Editing a nanobody against a polymerase beta nucleotidyltransferase domain

The target is a polymerase beta nucleotidyltransferase domain-containing protein from Bacillaceae: MDTKEVEKLVEQYAEQVIQEFPAELIVLFGSYAKGSAHKHSDIDVAVVVKHIEGDYLQSITRLFRIGEDVHVLIEPVLVGKDEYRGGFLEEIIKTGKVIYRRDRASA

The starting nanobody, numbered sequentially along its chain, is: DVQLVESGGGVVQPGGSLRLSCVASGYGVIIVYVGWYRQAPGKEREKVAHIKFDGNTYYADSAKGRFTISRDESKNTVYLQMNSLRPEDTAAYYCRALLFGSQRFYWGQGTLVTVSS

Folding the sequences together gives this model.
Amino acid sequence: MDTKEVEKLVEQYAEQVIQEFPAELIVLFGSYAKGSAHKHSDIDVAVVVKHIEGDYLQSITRLFRIGEDVHVLIEPVLVGKDEYRGGFLEEIIKTGKVIYRRDRASA
Amino acid sequence: DVQLVESGGGVVQPGGSLRLSCVASGYGVIIVYVGWYRQAPGKEREKVAHIKFDGNTYYADSAKGRFTISRDESKNTVYLQMNSLRPEDTAAYYCRALLFGSQRFYWGQGTLVTVSS
Repeated sequence: MDTKEVEKLVEQYAEQVIQEFPAELIVLFGSYAKGSAHKHSDIDVAVVVKHIEGDYLQSITRLFRIGEDVHVLIEPVLVGKDEYRGGFLEEIIKTGKVIYRRDRASA
Repeated sequence: DVQLVESGGGVVQPGGSLRLSCVASGYGVIIVYVGWYRQAPGKEREKVAHIKFDGNTYYADSAKGRFTISRDESKNTVYLQMNSLRPEDTAAYYCRALLFGSQRFYWGQGTLVTVSS
């Protein structure tokens, strides 16, 4: 798959995710974002919320399940801005491609 | 910090078997997802299999019917049982994991598998 095809798959993924999760950002990162991907590369997607509500394991399992309905190689990470303390979020925003951003007027 | 350690690689004849282990170290660590990948010399890294927290699995075409991925949650360990090994399975094998609370993927250092007469 080329980068444009992957971006379209992640757009489809994002459309499903935002119906179930209060995502602020959905970011394509990893090899496809860096231009080093090949046809069997994972499609790494960060789903960023303000706060991770409820059972984390149920949430991440559901995010993987949604991914499988779109493409089996989609591999999500669930990032809560309130819970996270490392530099990972800053790095993926810097190096990744933002596919979805929530409208600030609704926040 | 969190470390992933692969083990179980070695030299084996065609038709042989090996069992690889991916162990996540750290207190209270829970494996959410593990993928096994391999990279032969001069080749691109490729996914072989993965297993998710709910037990669902995926196998690449090259692995179907020969490899089995499984999880021992009590030991924070994921196994790759490789049967009917062929010379083309020769590669460095890596695990890549998503762990509870980490919110990012980790890579192991790799374990070498050599299949030759």

All structures and binding effects here are computed estimates that only experiments could confirm.

1. Could F53->H and R96->P cost the binder some of its grip on the target? Yes, the predicted grip loosens drastically. In the starting design, our parent sequence for now, F53 in CDR2 rests against target L57, and R96 in CDR3 forms salt bridges with target D42, D44 and E75. The mutant has no reliable modelled pose. Proline removes the positive charge and constrains the backbone, while histidine is a more polar partner for leucine, so either could contribute.

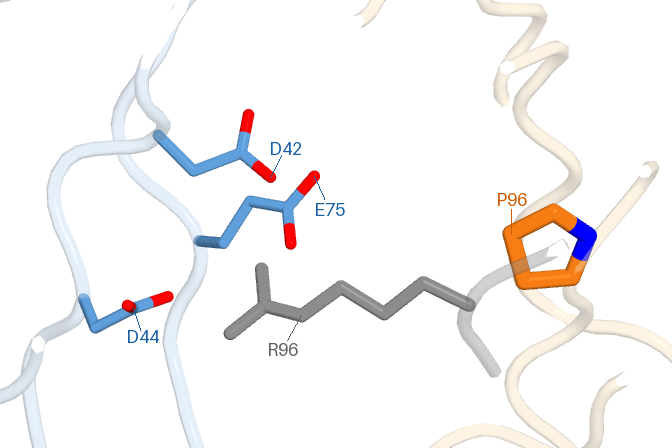
R96->P near target D42, D44 and E75, with the old side chain in gray, the new one in orange and target residues in blue. Dashes in these pictures mark polar contacts in a single prediction; only those that persist from model to model count as bonds in the text.

2. Should the mutant with K52->G and F105->L be considered a downgrade from the parent sequence? No, it is predicted to be a lateral move. Glycine in CDR2 gives up the lysine's packing on target F64 and its salt bridge with E68. In CDR3, L105 keeps target V77 but no longer reaches E75. The framework also trades contacts: binder Y37, E44 and K47 gain hydrogen bonds, while R45 loses its bond to target H38 and K47 its salt bridge with D42. Gains may offset losses.

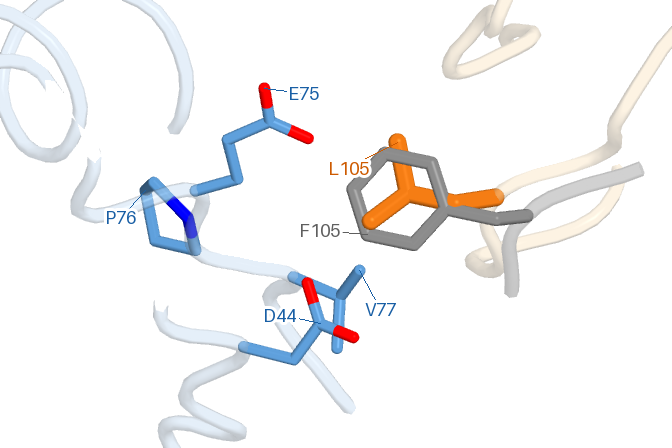
F105->L beside target D44, E75, P76 and V77.

3. Do L98->I and F105->L hurt or help binding? They hurt badly, by prediction. The parent's L98, in CDR3, sits against I60 and F64 on a target helix, and F105 lies over E75 and V77 on a strand. The mutant cannot be placed with confidence. Since L105 was tolerated in mutant 2, suspicion falls on isoleucine, whose branch near the backbone may fit poorly, though the combination could be responsible.

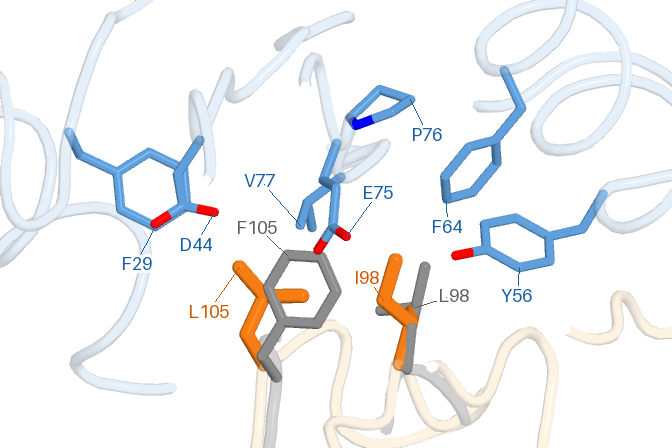
L98->I and F105->L with target F29, D44, Y56, F64, E75, P76 and V77.

4. If a mutant with F100->W and F105->M were built, would it beat the parent sequence? Probably not; it is expected to fall short. F100 in CDR3 normally packs against target Y56 and L57. Tryptophan adds bulk there, while methionine replaces the flat ring over target E75 and V77 with a flexible chain. No dependable pose emerges to show which matters.

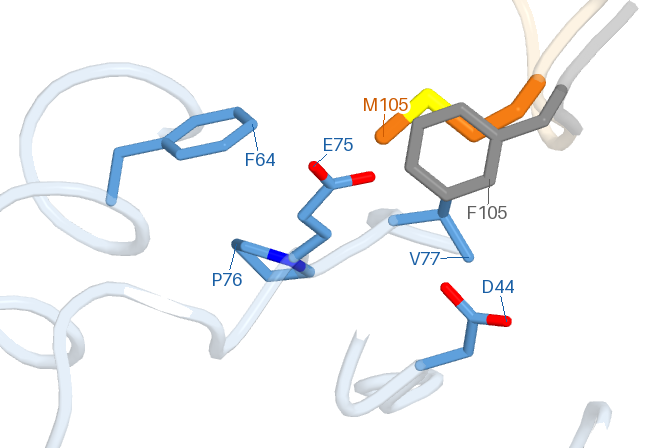
F105->M among target D44, F64, E75, P76 and V77.

5. Could R104->K and F105->L weaken the binder's hold? Yes, the computed hold is weaker. The parent's R104, in CDR3, leans on target F88. Lysine keeps the charge but lacks arginine's flat guanidinium group, which suits aromatic neighbours. That might matter alongside the smaller side chain at 105, but the mutant's pose is too uncertain to say.

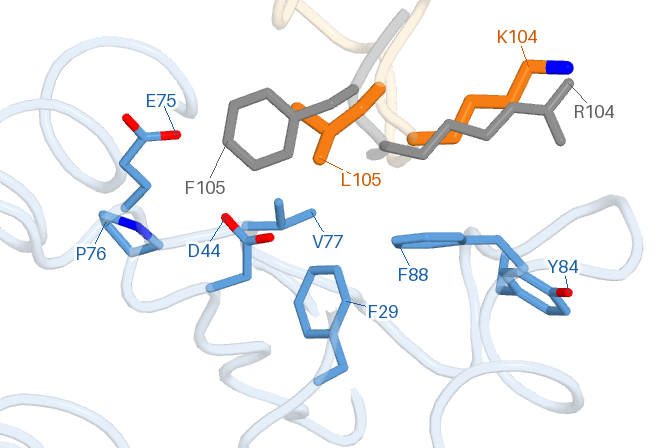
R104->K and F105->L with target F29, D44, E75, P76, V77, Y84 and F88.

6. Is the mutant carrying R96->I and G101->R a step down? Yes, a steep one in the prediction, and it has no trustworthy pose. Isoleucine cannot pair with the target's acidic D42, D44 and E75. Meanwhile, a long, charged arginine replaces a CDR3 glycine that only grazed target Y56. The lost salt bridges are a plausible cause, though the edits are not separated.

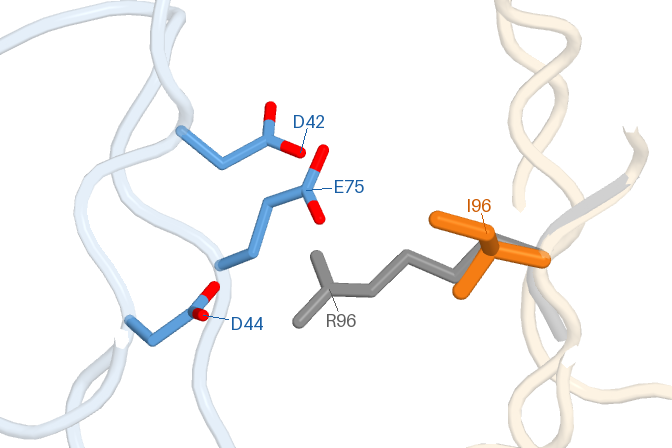
R96->I near target D42, D44 and E75, with the mutant laid onto the earlier design's pose.

7. Do F53->Y and G101->M help or hurt? They help predicted binding, and this mutant becomes the parent sequence. Y53 keeps the ring contact with target L57, and M101 packs against target Y56, where glycine had almost nothing to offer. A flexible, hydrophobic side chain suits an aromatic face, so the added packing is an appealing explanation, but the new hydroxyl at 53 may also play a part.

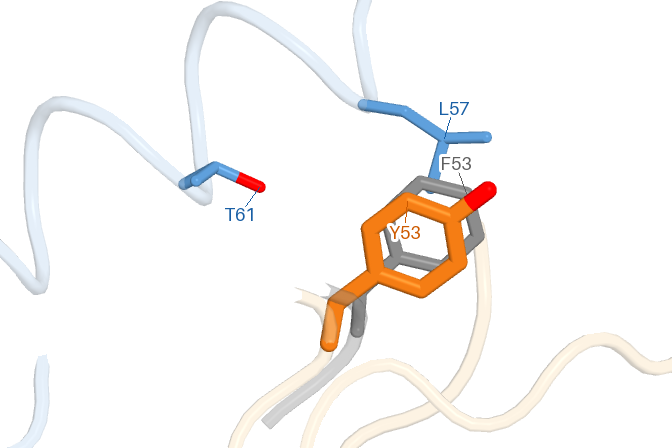
F53->Y next to target L57 and T61.

8. Would a mutant built with F100->Y and F105->Y outdo the parent sequence? Probably not; the two are predicted to be even. Y100 touches target Y56 and L57 just as phenylalanine did. Y105 stays on target V77, loses its packing on E75 and hydrogen bonds to the backbone of P76. Both sites seem to have room for a hydroxyl, but the edits are not kept.

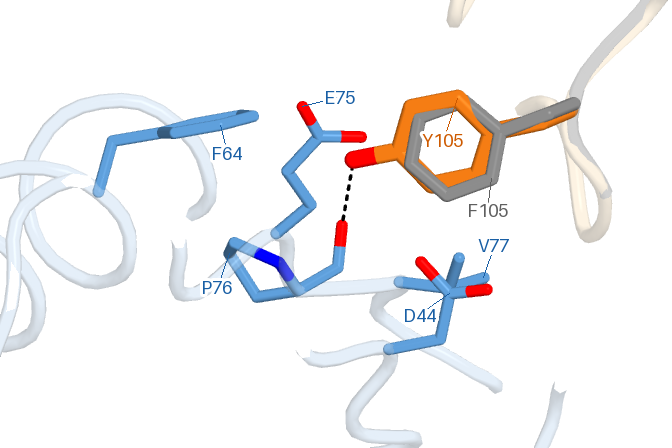
F105->Y among target D44, F64, E75, P76 and V77.

9. Could Y33->F and F105->Y loosen the grip? No, the modelled grip stays about as before. In CDR1, F33 still packs against target F64 and E75, but without a hydroxyl it cannot hydrogen bond to E75. Y105 again bonds to the target's P76 backbone. Either the ring does most of the work at 33, or one hydrogen bond compensates for the other.

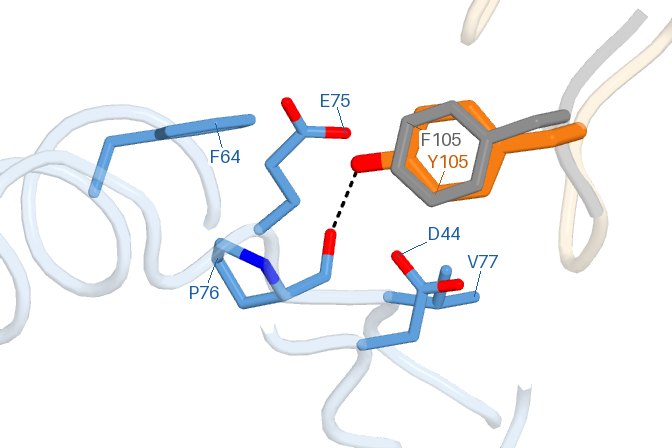
F105->Y with target D44, F64, E75, P76 and V77 around it.

10. Do Y58->G and R96->I amount to a downgrade? Yes, a severe predicted downgrade, with no convincing pose. Glycine removes the CDR2 ring that covers V72 in a target loop, and isoleucine again leaves the target's acidic cluster without its arginine. The resemblance to mutant 6 points toward position 96, although losing the ring could add to the damage.

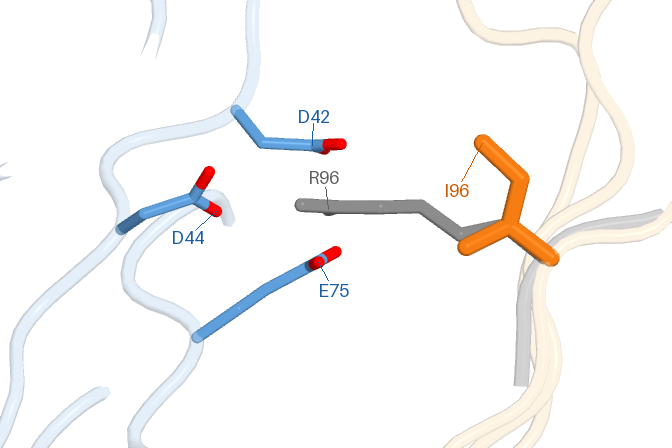
R96->I by target D42, D44 and E75, with the mutant superimposed on the earlier design's pose.

11. Does F100->Y on its own hurt or help? Neither, according to the prediction. The ring still lies against target Y56 and L57, and the hydroxyl finds no evident partner. Elsewhere, binder R45 loses its backbone hydrogen bond to target H38 and binder K47 slips off target L73, at no apparent net cost. The parent sequence is unchanged.

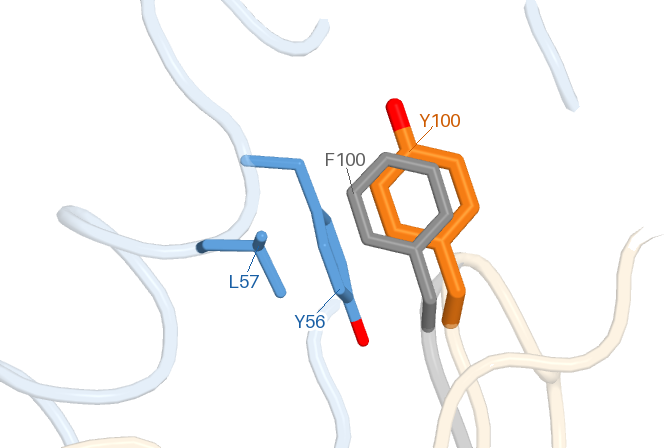
F100->Y against target Y56 and L57.

12. Would a mutant with D54->S and S102->N bind better than the parent sequence? Probably not; it is computed to bind less well. In the parent, D54 in CDR2 touches target T61 and forms a salt bridge with R65, while uncharged serine makes no lasting contact. Position 102 in CDR3 only brushes the target with either side chain. The missing charge pair is therefore the likelier cause.

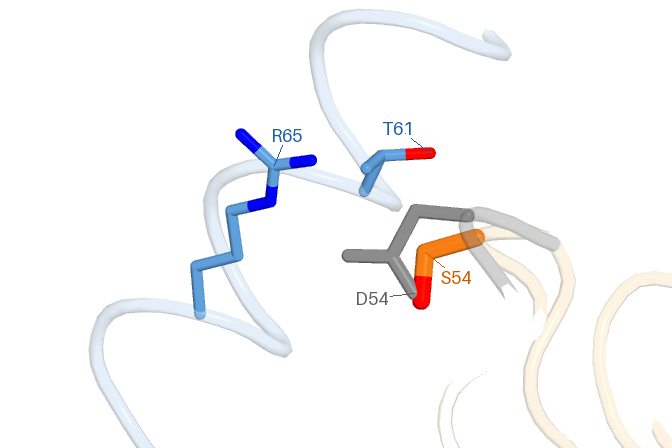
D54->S near target T61 and R65.

13. Could N56->G cost the binder some grip? No, predicted binding holds about level. This CDR2 asparagine hydrogen bonds to target E68. Glycine drops that bond, and binder K52 also stops packing on E68. These contacts appear dispensable, perhaps because water can satisfy the same polar groups. The edit is not carried forward.

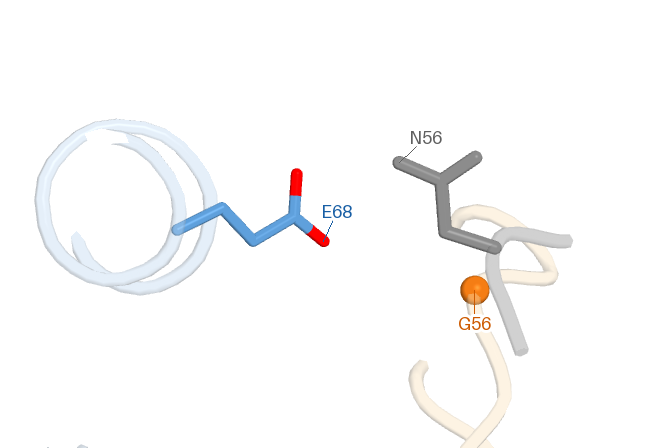
N56->G beside target E68.

14. Should the Y58->W mutant count as a downgrade? Yes, it is a predicted downgrade. Tryptophan still packs on target V72, but the binder's framework K47 loses contact with neighbouring L73. The larger ring may sit awkwardly against this target loop. Mutant 11 lost the same K47 contact without penalty, so the contacts do not fully explain the result.

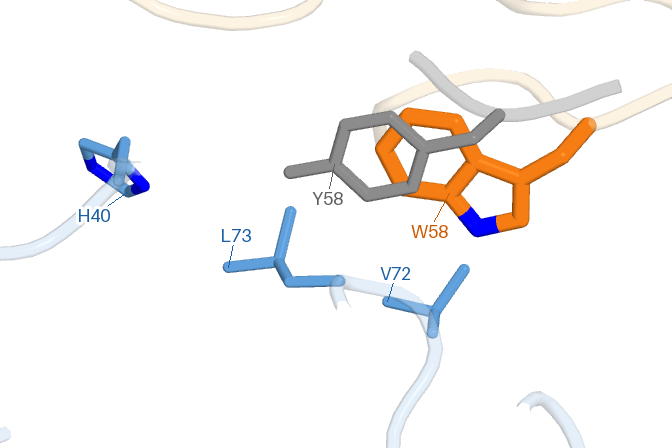
Y58->W with target H40, V72 and L73.

15. Does Q103->V hurt or help the binder? It helps in the prediction, giving a new parent sequence. Glutamine at this CDR3 position packs on target V79 and Y84. Valine keeps both and adds F88, while binder M101 gains a backbone hydrogen bond to target Y56. A compact nonpolar side chain probably suits this hydrophobic patch better than an amide, and may help the loop settle.

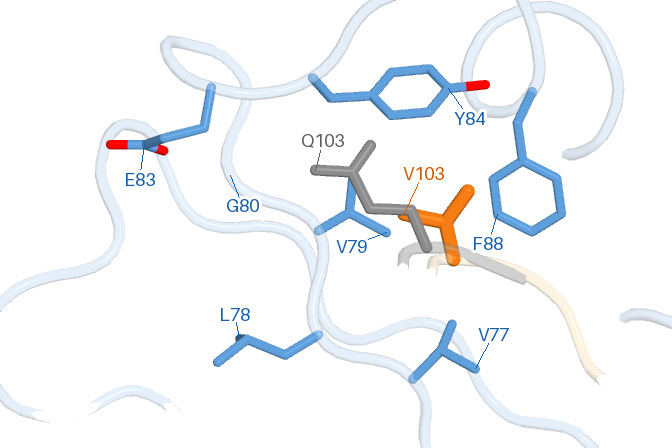
Q103->V among target V77, L78, V79, G80, E83, Y84 and F88.

16. If the R96->S mutant were made, would it beat the parent sequence? Probably not; its predicted binding falls short. Serine is too small to keep steady contact with the target and has no charge to offer D42, D44 and E75. This single edit isolates the arginine's value, and supports the idea that its loss contributed to the drops in mutants 1, 6 and 10.

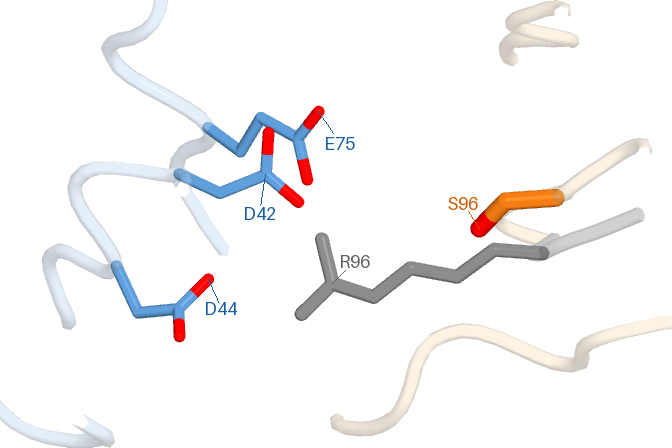
R96->S facing target D42, D44 and E75.

17. Could Y58->F and F105->Y weaken the hold on the target? No, the computed hold is about the same, and the parent sequence stays. F58 covers target V72 as tyrosine did, suggesting that the ring matters more than its hydroxyl. Y105 packs on target E75 and V77 and bonds to the P76 backbone, a bond that once more comes with no net gain.

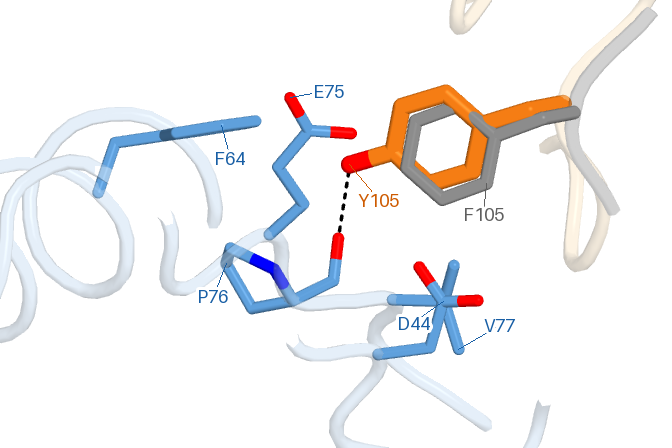
F105->Y alongside target D44, F64, E75, P76 and V77.

18. Is the mutant with K52->L and F100->Y a downgrade from the parent sequence? No, it is a predicted upgrade, and both edits are kept. Leucine gives up the salt bridge with target E68, retains F64 and adds packing on R65. Binder N56 now picks up a hydrogen bond to E68, while binder V103 loses target V79. Y100 keeps target Y56 and L57. Because F100->Y was neutral in an earlier parent, leucine's nonpolar fit against the helix is the likelier source of the gain, though it is never tested alone.

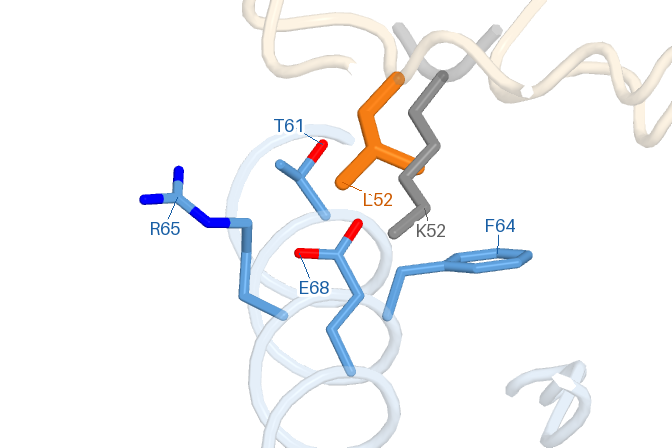
K52->L near target T61, F64, R65 and E68.

Mutant 18 is the best design overall, with a confidently modelled interface and far better predicted binding than the start. It carries K52->L, F53->Y, F100->Y, G101->M and Q103->V: DVQLVESGGGVVQPGGSLRLSCVASGYGVIIVYVGWYRQAPGKEREKVAHILYDGNTYYADSAKGRFTISRDESKNTVYLQMNSLRPEDTAAYYCRALLYMSVRFYWGQGTLVTVSS

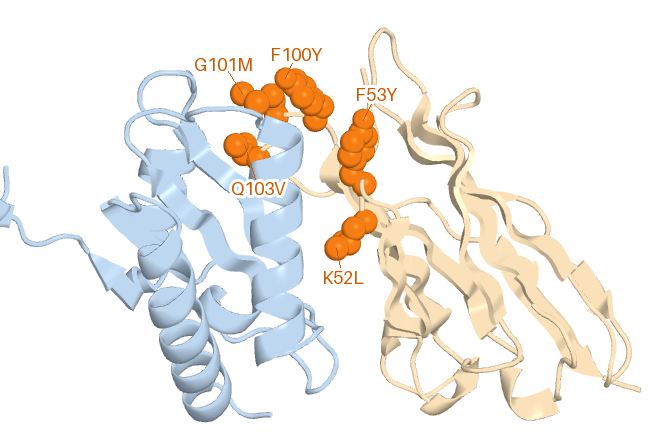
The whole final complex, with the target in pale blue, the binder in pale orange and the side chains that differ from the start as orange spheres.

So what does this target want? The predictions favor a binder that answers its charges and covers its hydrophobic surfaces. Keep arginine at binder position 96 for target D42, D44 and E75, and aspartate at 54 for target R65. Along the target helix running from Y56 to E68, the favored binder has leucines at 52 and 98, aromatic rings at 33, 53 and 100, and methionine at 101. Valine at 103 suits target Y84 and F88, while phenylalanine or tyrosine serves at 58, over target V72, and at 105, over target V77.

The predictions argue most directly against removing R96 or enlarging position 58 to tryptophan. Binder edits D54->S, L98->I, F100->W and R104->K also call for caution, though each was tried only in a pair. Adding or removing a hydroxyl at 33, 58, 100 or 105 appears to matter little, and the predicted gains all come with new nonpolar packing.